The target was a DUF309 domain-containing protein from Ignavibacteria.

Target sequence: MNFQDELLKGVALFNDHEFFQAHDVFEDIWMECKNEEKLFFQGMVQISVGCFHAISGNMRGANSQLEKGIEKLKKFSPLHRKIDLKSLIIDINVLSLEVKKQINDKVGIGYESFPKIKLNLS

Starting nanobody, numbered sequentially along the chain: QVQLQESGGGLVQAGGSLRLSCAASGSTFNILVMGWYRQAPGKLRELVAAISDDGATKYADSVKGRFTISRDNAKNTVYLQMNSLKAEDTAVYYCNAGKLEYGSLNAYWGQGTQVTVSS

Here is the predicted structure of the unmutated complex.
């Protein structure tokens, strides 16, 4: 509950493609949170690490982390801590398919193919 | 194995409409996402639209407001309604599906269908 401001910092970093820094923020929250929130923030860490690997060209590492992260985040769909997980999950699935294609076709992934975390303020 | 079959491509005048269909057959359980990509000659394949099994959608900026993706889960079929077509929409359109198998999302691709927009 008291980590919502830190969550928003992580979201801003994530959406600016600062994925390594975003994972640090989410990991700090993960260490302090309890119960089901621990699973949620582990998922956020894993998609951040996955995106970091993808933008860095490590497609096998990206694939592994995205799969683990989305498995956890699905349990919190469609909405958790004002995050639109329904939108985030399809973005992650699209990136995952691109990552798998790039394992063989090493063309690179454009910034438009990366997920955005959208907040549902209502 | 999942097989994808596209249909509905063809020649259309600028400003016109087409509807593409893609049916999945074979082992179709756990198809979490279906979508459309396109490739024009000399260009890379690019995402057009995707739709999840729960109805969430994603569109390329170049087609927002003109194209609509929809999905019939019972038939394992995805549709792309393309309105206000432009010459730059000319491409081979490929159906894509992501199927969750043993914790991994595996990609399947169709053979492609040609869309040609003439002035």
């Amino acid at each position: 509950m008291n980590f919502q401001d830190e969550l928003l910092k992580g979201v801003a970093l994530f959406n600016d493609h600062e994925f390594f820094q975003a994972h640090d923020v989410f990991e700090d929250i993960w260490m302090e949170c309890k119960n089901e929130e621990k699973l949620f923030f582990q998922g956020m860490v894993q998609i951040s690490v996955g995106c970091f690997h993808a933008i860095s060209g490590n497609m096998r590492g990206a694939n592994s982390q995205l799969e683990k992260g989305i498995e956890k985040l699905k349990k919190f769909s469609p909405l958790h801590r004002k995050i639109d997980l329904k939108s985030l999950i399809i973005d992650i699935n699209v990136l995952s398919l691109e990552v798998k294609k790039q394992i063989n076709d090493k063309v690179g992934i454009g910034y438009e193919s990366f997920p955005k975390i959208k907040l549902n303020l209502s | 194995q999942v097989q994808l079959q596209e249909s509905g491509g063809g020649l259309v005048q600028a400003g016109g409409s087409l509807r593409l269909s893609c049916a999945a057959s074979g082992s179709t359980f756990n198809i979490l996402v279906m979508g459309w990509y396109r490739q024009a000659p000399g260009k890379l394949r690019e995402l057009v639209a995707a739709i999840s099994d729960d109805g969430a959608t994603k569109y390329a900026d170049s087609v927002k407001g003109r194209f609509t993706i929809s999905r019939d889960n019972a038939k394992n079929t995805v549709y792309l309604q393309m309105n206000s077509l432009k010459a730059e929409d000319t491409a081979v359109y490929y159906c894509n599906a992501g199927k969750l198998e043993y914790g991994s999302l595996n990609a399947y691709w169709g053979q492609g269908t040609q869309v040609t927009v003439s002035s």

All structures here were computed, and every change in binding is a prediction rather than a measurement.

## Mutant 1: Ser104Gly

Ser104, in the nanobody's CDR3, formed hydrogen bonds with the target's Glu67 and Lys100. Replacing it with glycine was predicted to diminish binding. Gly104 reached Glu67 through its backbone but lost Lys100, and the nanobody's Tyr37 also lost its hydrogen bond to target Glu98. Removing the side chain may have left the loop more flexible and less well seated. The starting nanobody remained the best design so far.

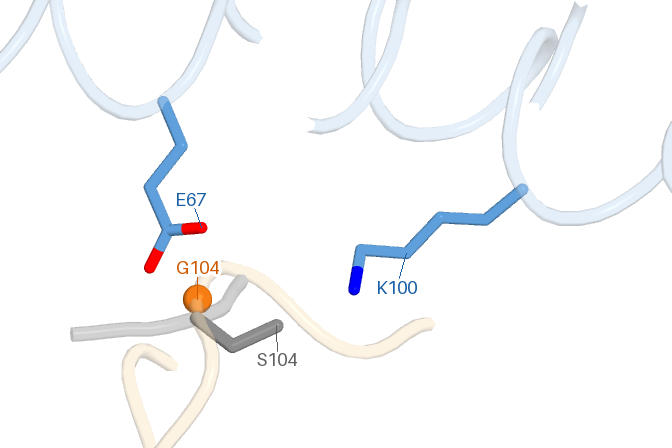
Ser104Gly beside target Glu67 and Lys100, with the old side chain in gray, the new one in orange and target residues in blue. These views use one predicted model apiece and draw its polar contacts as dashes; only those that persist from model to model count as bonds in the text.

## Mutant 2: Leu32Tyr/Thr57Pro

Leu32 in CDR1 only grazed target Lys74, and Thr57 in CDR2 only grazed target Ile90. Together, the substitutions were predicted to diminish binding sharply, and the mutant could not be placed reliably on the target. Proline may have distorted the CDR2 backbone, or the tyrosine ring may have lacked room, but the two effects could not be separated. Neither substitution was kept.

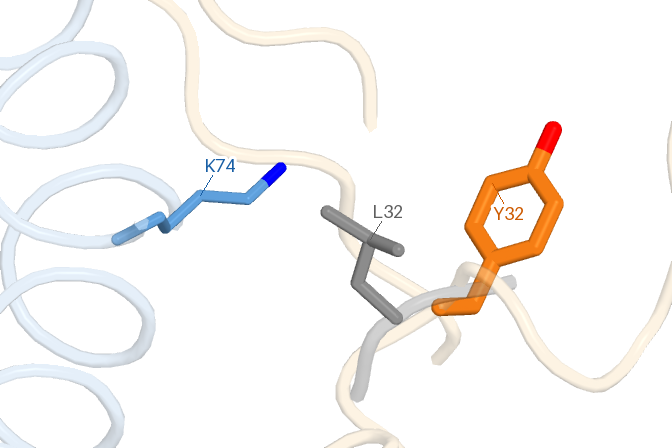
Leu32Tyr near target Lys74, with the mutant laid onto the earlier design's pose.

## Mutant 3: Lys58His

Lys58 in CDR2 formed a salt bridge with target Asp91 and lay against target Val94. With histidine here, predicted binding diminished greatly, and no dependable model of the complex emerged. Histidine is shorter than lysine and mostly uncharged at neutral pH, so it probably could not replace either the charge pairing or the long aliphatic stem beside the valine. Lys58 stayed.

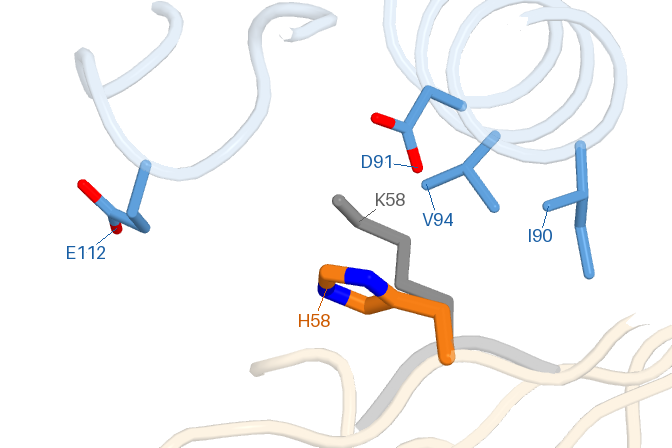
Lys58His overlaid on the earlier design's pose, with target Ile90, Asp91, Val94 and Glu112.

## Mutant 4: Val33Ile/Ser52Ala

Val33 in CDR1 made marginal contact with target Asn93 and Leu97, while Ser52 in CDR2 rested against target Ile90. This pair was predicted to boost binding, and the mutant became the best design so far.

Ile33 fitted against Ile90, Asn93, Val94 and Leu97, and Ala52 kept the contact with Ile90. The nanobody's Lys58 also gained a hydrogen bond to the backbone of target Phe114. Isoleucine's extra carbon may have filled a gap over this largely hydrophobic helix face, while alanine removed a hydroxyl from a nonpolar spot. Neither was tested alone, so the credit belonged to the pair.

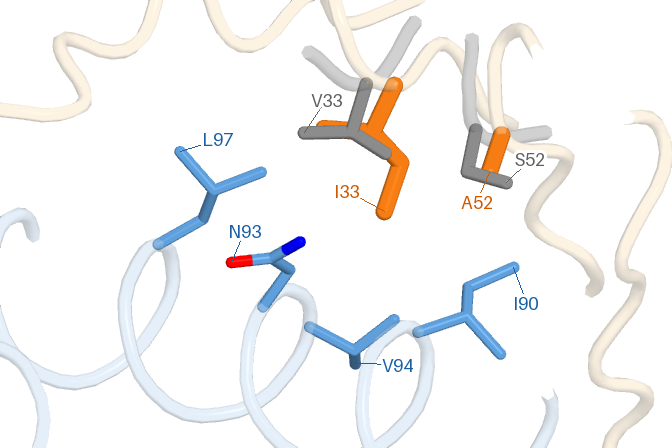
Val33Ile and Ser52Ala with target Ile90, Asn93, Val94 and Leu97.

## Mutant 5: Ala107Pro

Ala107 in CDR3 sat against target Leu97. Proline in its place was predicted to boost binding. Pro107 kept the Leu97 contact and reached target Lys100 as well. Its ring offered more nonpolar surface and may have stiffened the loop in a suitable shape. The best design so far now carried Val33Ile/Ser52Ala/Ala107Pro.

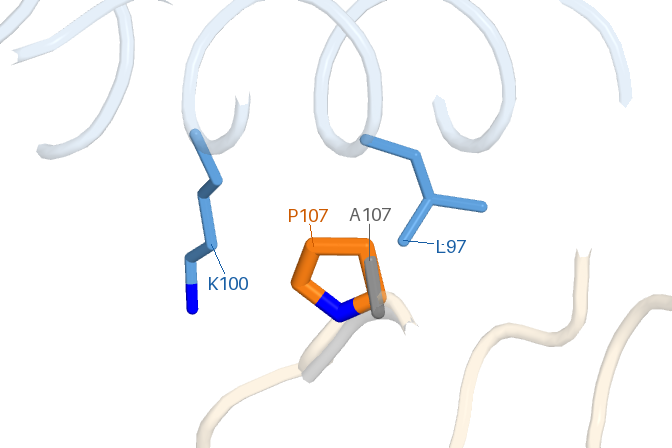
Ala107Pro beside target Leu97 and Lys100.

## Mutant 6: Asn30Gly/Leu32Asp

In the best design so far, neither Asn30 nor Leu32, both in CDR1, held a consistent contact with the target. Substituting the two left predicted binding essentially unchanged. Gly30 stayed clear of the target and Asp32 merely brushed its Asn93, suggesting that this stretch of the loop contributed little directly. The pair was not carried forward.

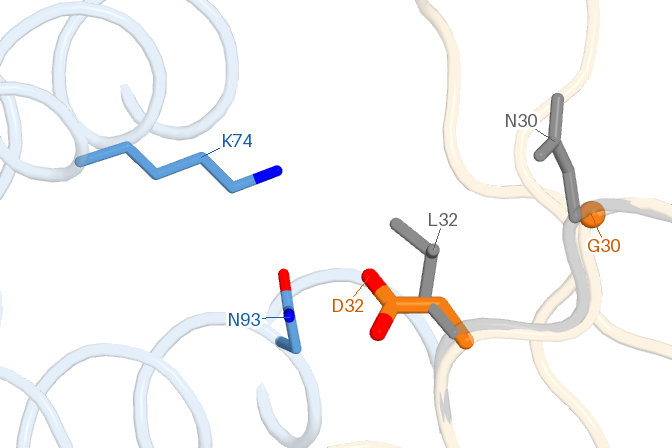
Asn30Gly and Leu32Asp, shown with target Lys74 and Asn93.

## Mutant 7: Leu100Glu

The nanobody's Leu100, in CDR3, had no regular partner on the target. Glutamate there made no appreciable difference to predicted binding, although it formed a salt bridge with target Lys74. An exposed charge pair often gains little, because both partners give up favorable interactions with water, and that may have applied here. Leucine was retained.

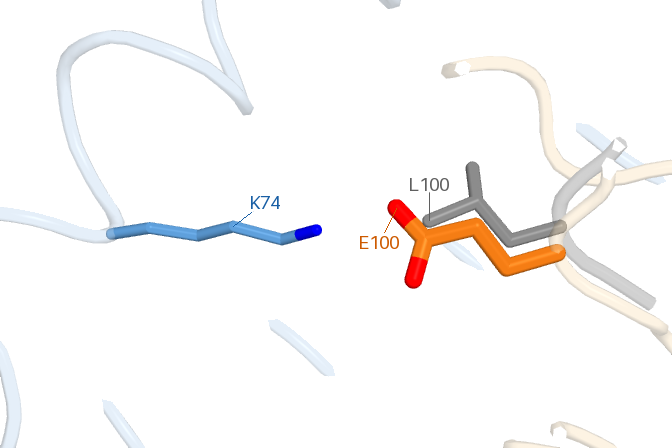
Leu100Glu near target Lys74.

## Mutant 8: Ser104Thr

This substitution added a methyl group to the CDR3 serine that hydrogen-bonded with target Glu67 and Lys100. Binding was predicted to stay about the same. Thr104 touched both residues only lightly, so the serine's hydrogen bonds appeared dispensable. The earlier loss with glycine may therefore have owed more to loop flexibility than to those bonds. Ser104 remained in place.

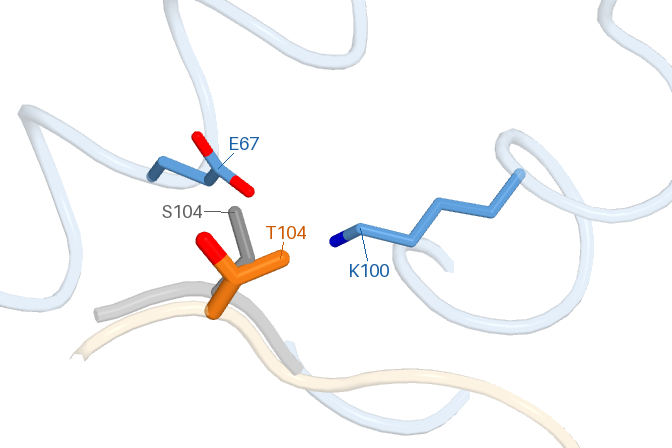
Ser104Thr with target Glu67 and Lys100.

## Mutant 9: Asn30Gly/Asp53Ile

Asn30 in CDR1 and Asp53 in CDR2 both lacked lasting contact with the target. The double substitution was predicted to diminish binding and was dropped. Neither new residue engaged the target, so the contacts did not explain the loss. An indirect effect on loop shape was possible, but it could not be assigned to either substitution.

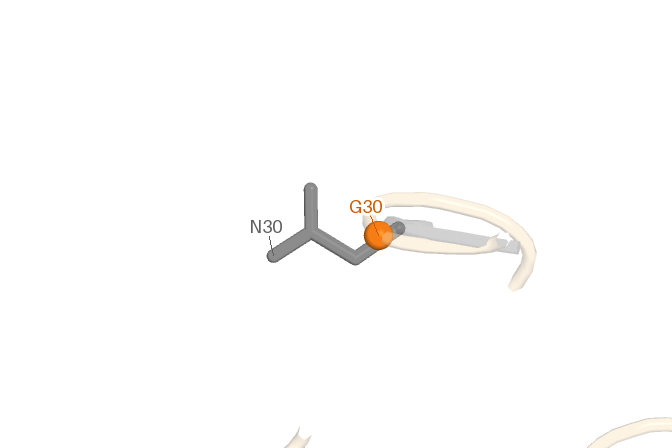
Asn30Gly, with no target residue close enough to be drawn.

## Mutant 10: Phe29Leu

Phe29 in CDR1 made no sustained contact with the target. Predicted binding held steady with leucine, which also stayed out of the interface. Elsewhere in the nanobody, Tyr37 regained a hydrogen bond to target Glu98, while Lys58 lost the one to the backbone of target Phe114. These shifts may have offset each other or simply mattered little. The substitution was not adopted.

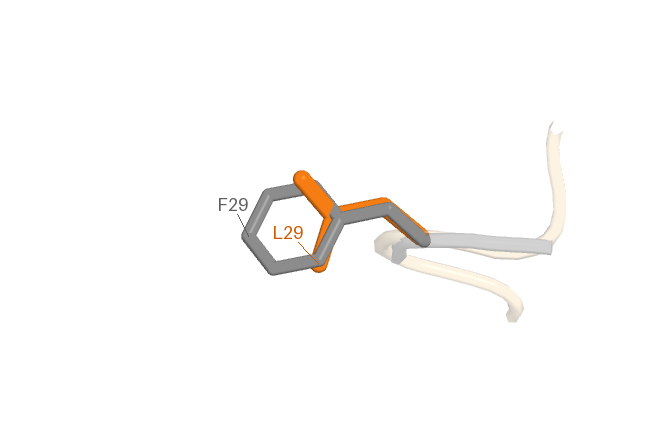
Phe29Leu, with no target residue near enough to show.

## Mutant 11: Ser104Pro

Here proline replaced the CDR3 serine whose hydrogen bonds reached target Glu67 and Lys100. The substitution was predicted to diminish binding severely, and the modelling gave no trustworthy arrangement of the two proteins. Since threonine had been tolerated without those bonds, the likelier cause lay in the backbone. Proline restricts its angles and removes the amide hydrogen, which may have displaced the neighboring Leu105 from the target. Serine was kept.

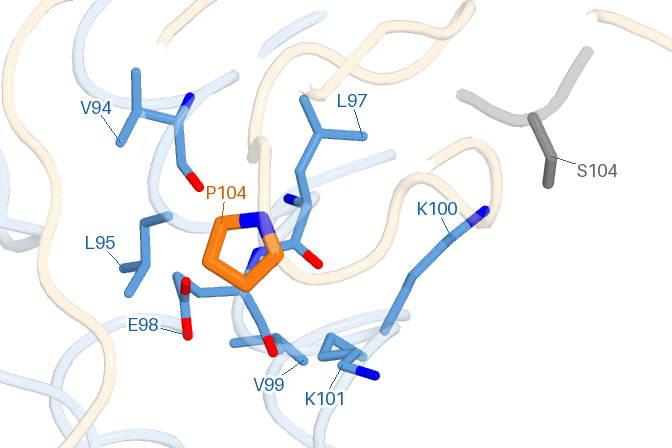
Ser104Pro laid onto the earlier design's pose, with target residues including Leu97, Glu98, Lys100 and Lys101.

## Mutant 12: Gly98Leu

Gly98, near the start of CDR3, was in slight contact with target Leu97. Leucine was predicted to diminish binding greatly, and the nanobody's position on the target became uncertain. Although a hydrophobic side chain might seem a good partner for Leu97, there was probably no room for one this large, or the loop needed glycine's backbone freedom. The mutant was discarded.

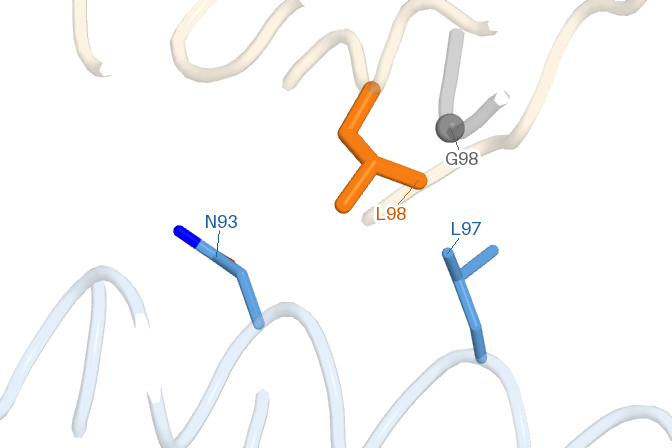
Gly98Leu with target Asn93 and Leu97.

## Mutant 13: Thr57Ile/Leu100Glu

Thr57 in CDR2 skimmed target Ile90, and Leu100 in CDR3 had no consistent target contact. The combination was predicted neither to boost nor to diminish binding. Ile57 touched Ile90 just as lightly as threonine had, suggesting that the position was poorly placed to exploit a more hydrophobic side chain. Glu100 again formed a salt bridge with target Lys74. The best design so far was unchanged.

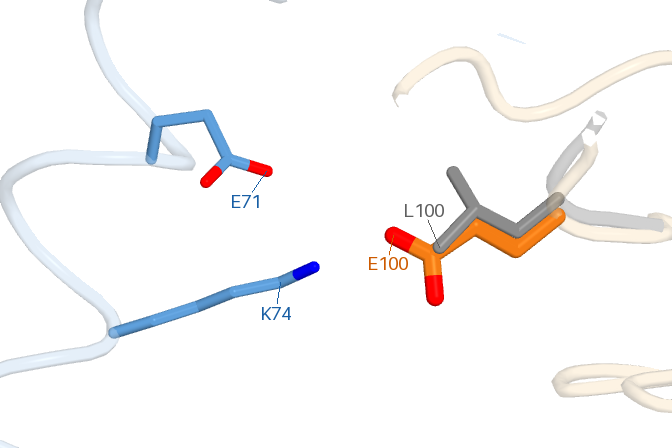
Leu100Glu with target Glu71 and Lys74.

## Mutant 14: Ile33Trp

In the model of the best design so far, Ile33 in CDR1 lay against target Ile90. With tryptophan, binding was predicted to diminish steeply, and no credible bound structure was obtained. The site had accommodated valine and isoleucine, but the broad, rigid indole ring was probably too large for the space against the target helix. Ile33 was retained.

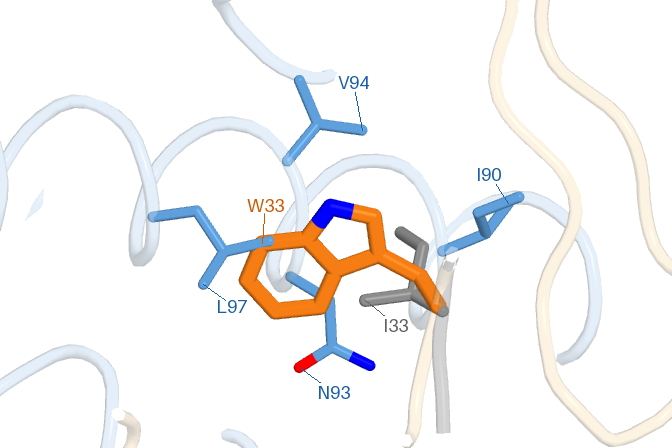
Ile33Trp superimposed on the earlier design's pose, with target Ile90, Asn93, Val94 and Leu97.

## Mutant 15: Leu32Asp/Leu100Glu

These substitutions put acidic residues in place of a CDR1 leucine and a CDR3 leucine, neither of which regularly touched the target. Predicted binding hardly moved. Asp32 found no stable partner, while Glu100 paired with target Lys74. Both positions seemed exposed enough to accept a charge without benefiting from it, and the leucines were kept.

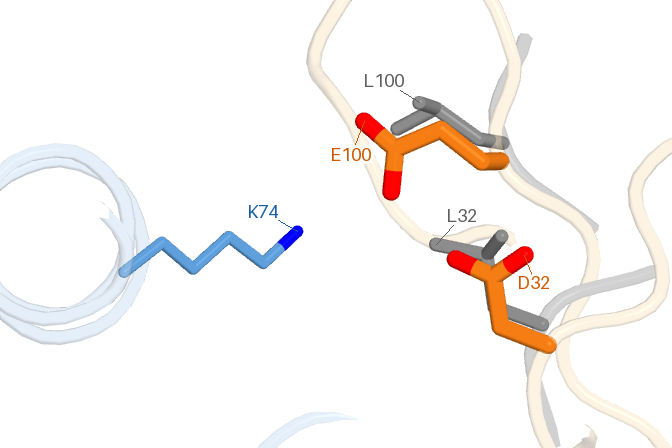
Leu32Asp and Leu100Glu, shown with target Lys74.

## Mutant 16: Pro107Arg

Pro107 in CDR3 nestled against target Leu97 and Lys100. Arginine was predicted to diminish binding drastically, leaving the placement of the nanobody unresolved. A long, positive side chain was probably a poor match for a site beside a leucine and a lysine, where compact alanine and proline had both fitted. Any stiffening from the ring would also have been lost. Proline stayed.

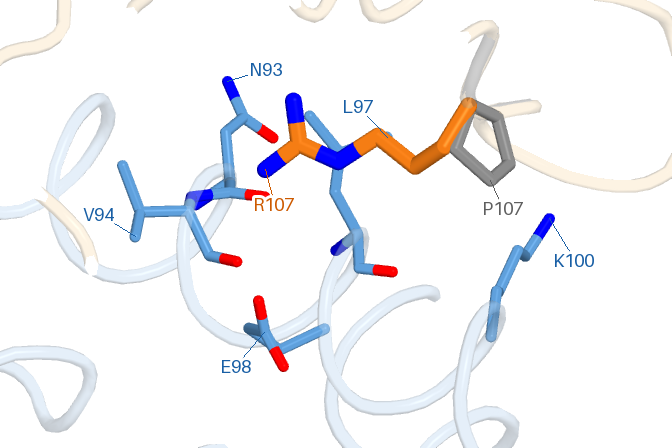
Pro107Arg laid onto the earlier design's pose, with target Asn93, Val94, Leu97, Glu98 and Lys100.

## Mutant 17: Phe29Leu/Leu100Glu

Neither Phe29 in CDR1 nor Leu100 in CDR3 maintained contact with the target. As with each substitution alone, the pair left predicted binding much as it was. Neither new residue made a steady contact, and the absence of the salt bridge to target Lys74 supported the view that it contributed little. The pair was not kept.

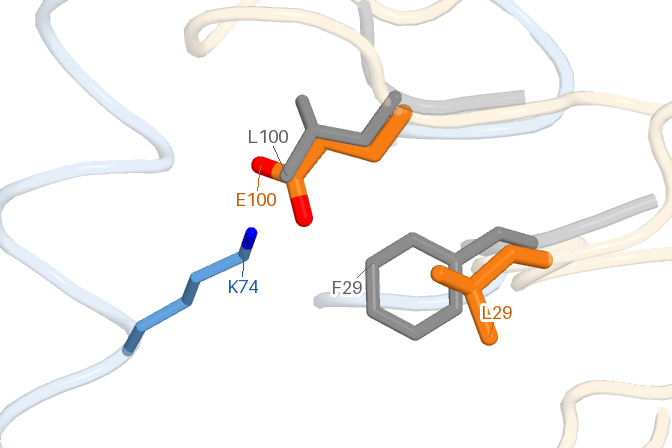
Phe29Leu and Leu100Glu, shown with target Lys74.

## Mutant 18: Asp53Ile/Leu100Glu

Asp53 in CDR2 and Leu100 in CDR3 both lay outside the regular contacts with the target. No clear change in binding was predicted for this mutant, and it was not adopted. Ile53 remained off the target, and Glu100 only grazed its Lys74. Asp53Ile and Asn30Gly had thus each been tolerated with other partners, so the loss in mutant 9 may have depended on their combination.

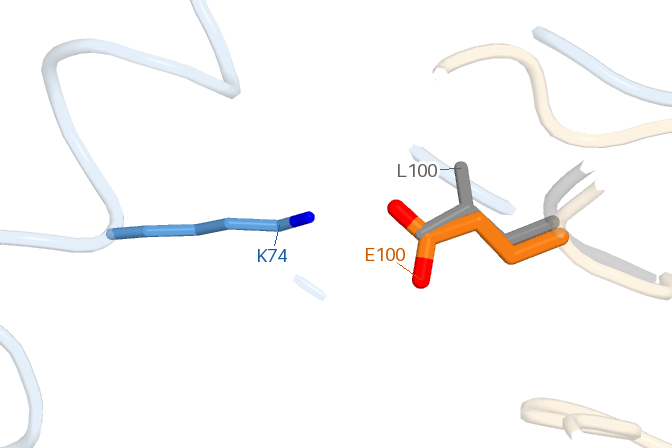
Leu100Glu beside target Lys74.

## The final design

The best design overall carried Val33Ile/Ser52Ala/Ala107Pro. These substitutions were predicted to boost binding greatly over the starting nanobody, although the modelled interface was only moderately confident.

Final sequence: QVQLQESGGGLVQAGGSLRLSCAASGSTFNILIMGWYRQAPGKLRELVAAIADDGATKYADSVKGRFTISRDNAKNTVYLQMNSLKAEDTAVYYCNAGKLEYGSLNPYWGQGTQVTVSS

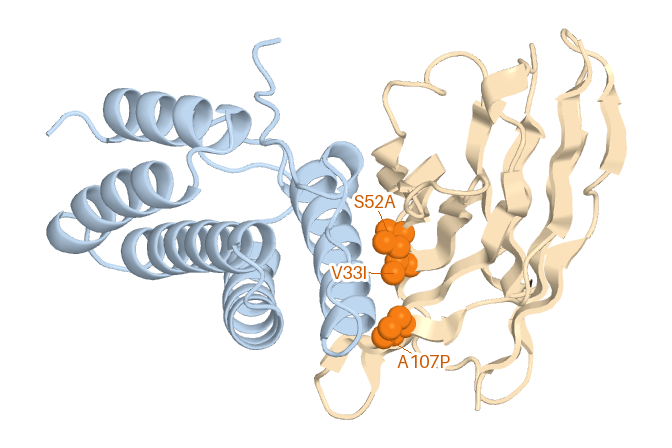
The final complex, with the target in pale blue, the nanobody in pale orange and the side chains that differ from the start as orange spheres.

## What the predictions favored for this target

The predictions favored compact, nonpolar side chains along the target's helical patch of Ile90, Val94 and Leu97. The nanobody's Ile33, Ala52 and Ala56 covered Ile90, its framework Leu47 met Val94, and its Leu105 and Pro107 covered Leu97. Modest steps in size and hydrophobicity did best, namely isoleucine at 33 together with alanine at 52, and proline at 107.

Around that patch, nanobody position 58 appeared to need a long, positive side chain to pair with target Asp91 and lie along Val94. Position 104, facing target Glu67 and Lys100, suited a small residue such as serine or threonine. The nanobody's Asp54 and Leu105 added backbone hydrogen bonds with target Lys86 and Lys100, respectively, and its Trp109 rested on target Lys101, though none of these positions was varied.

Acidic residues at nanobody positions 32 and 100 brought no predicted gain, even when Glu100 paired with target Lys74. The predictions argued against histidine at 58, glycine or proline at 104, and the combinations Leu32Tyr/Thr57Pro and Asn30Gly/Asp53Ile. They also strongly disfavored extra bulk against the target helix, whether tryptophan at 33, leucine at 98 or arginine at 107.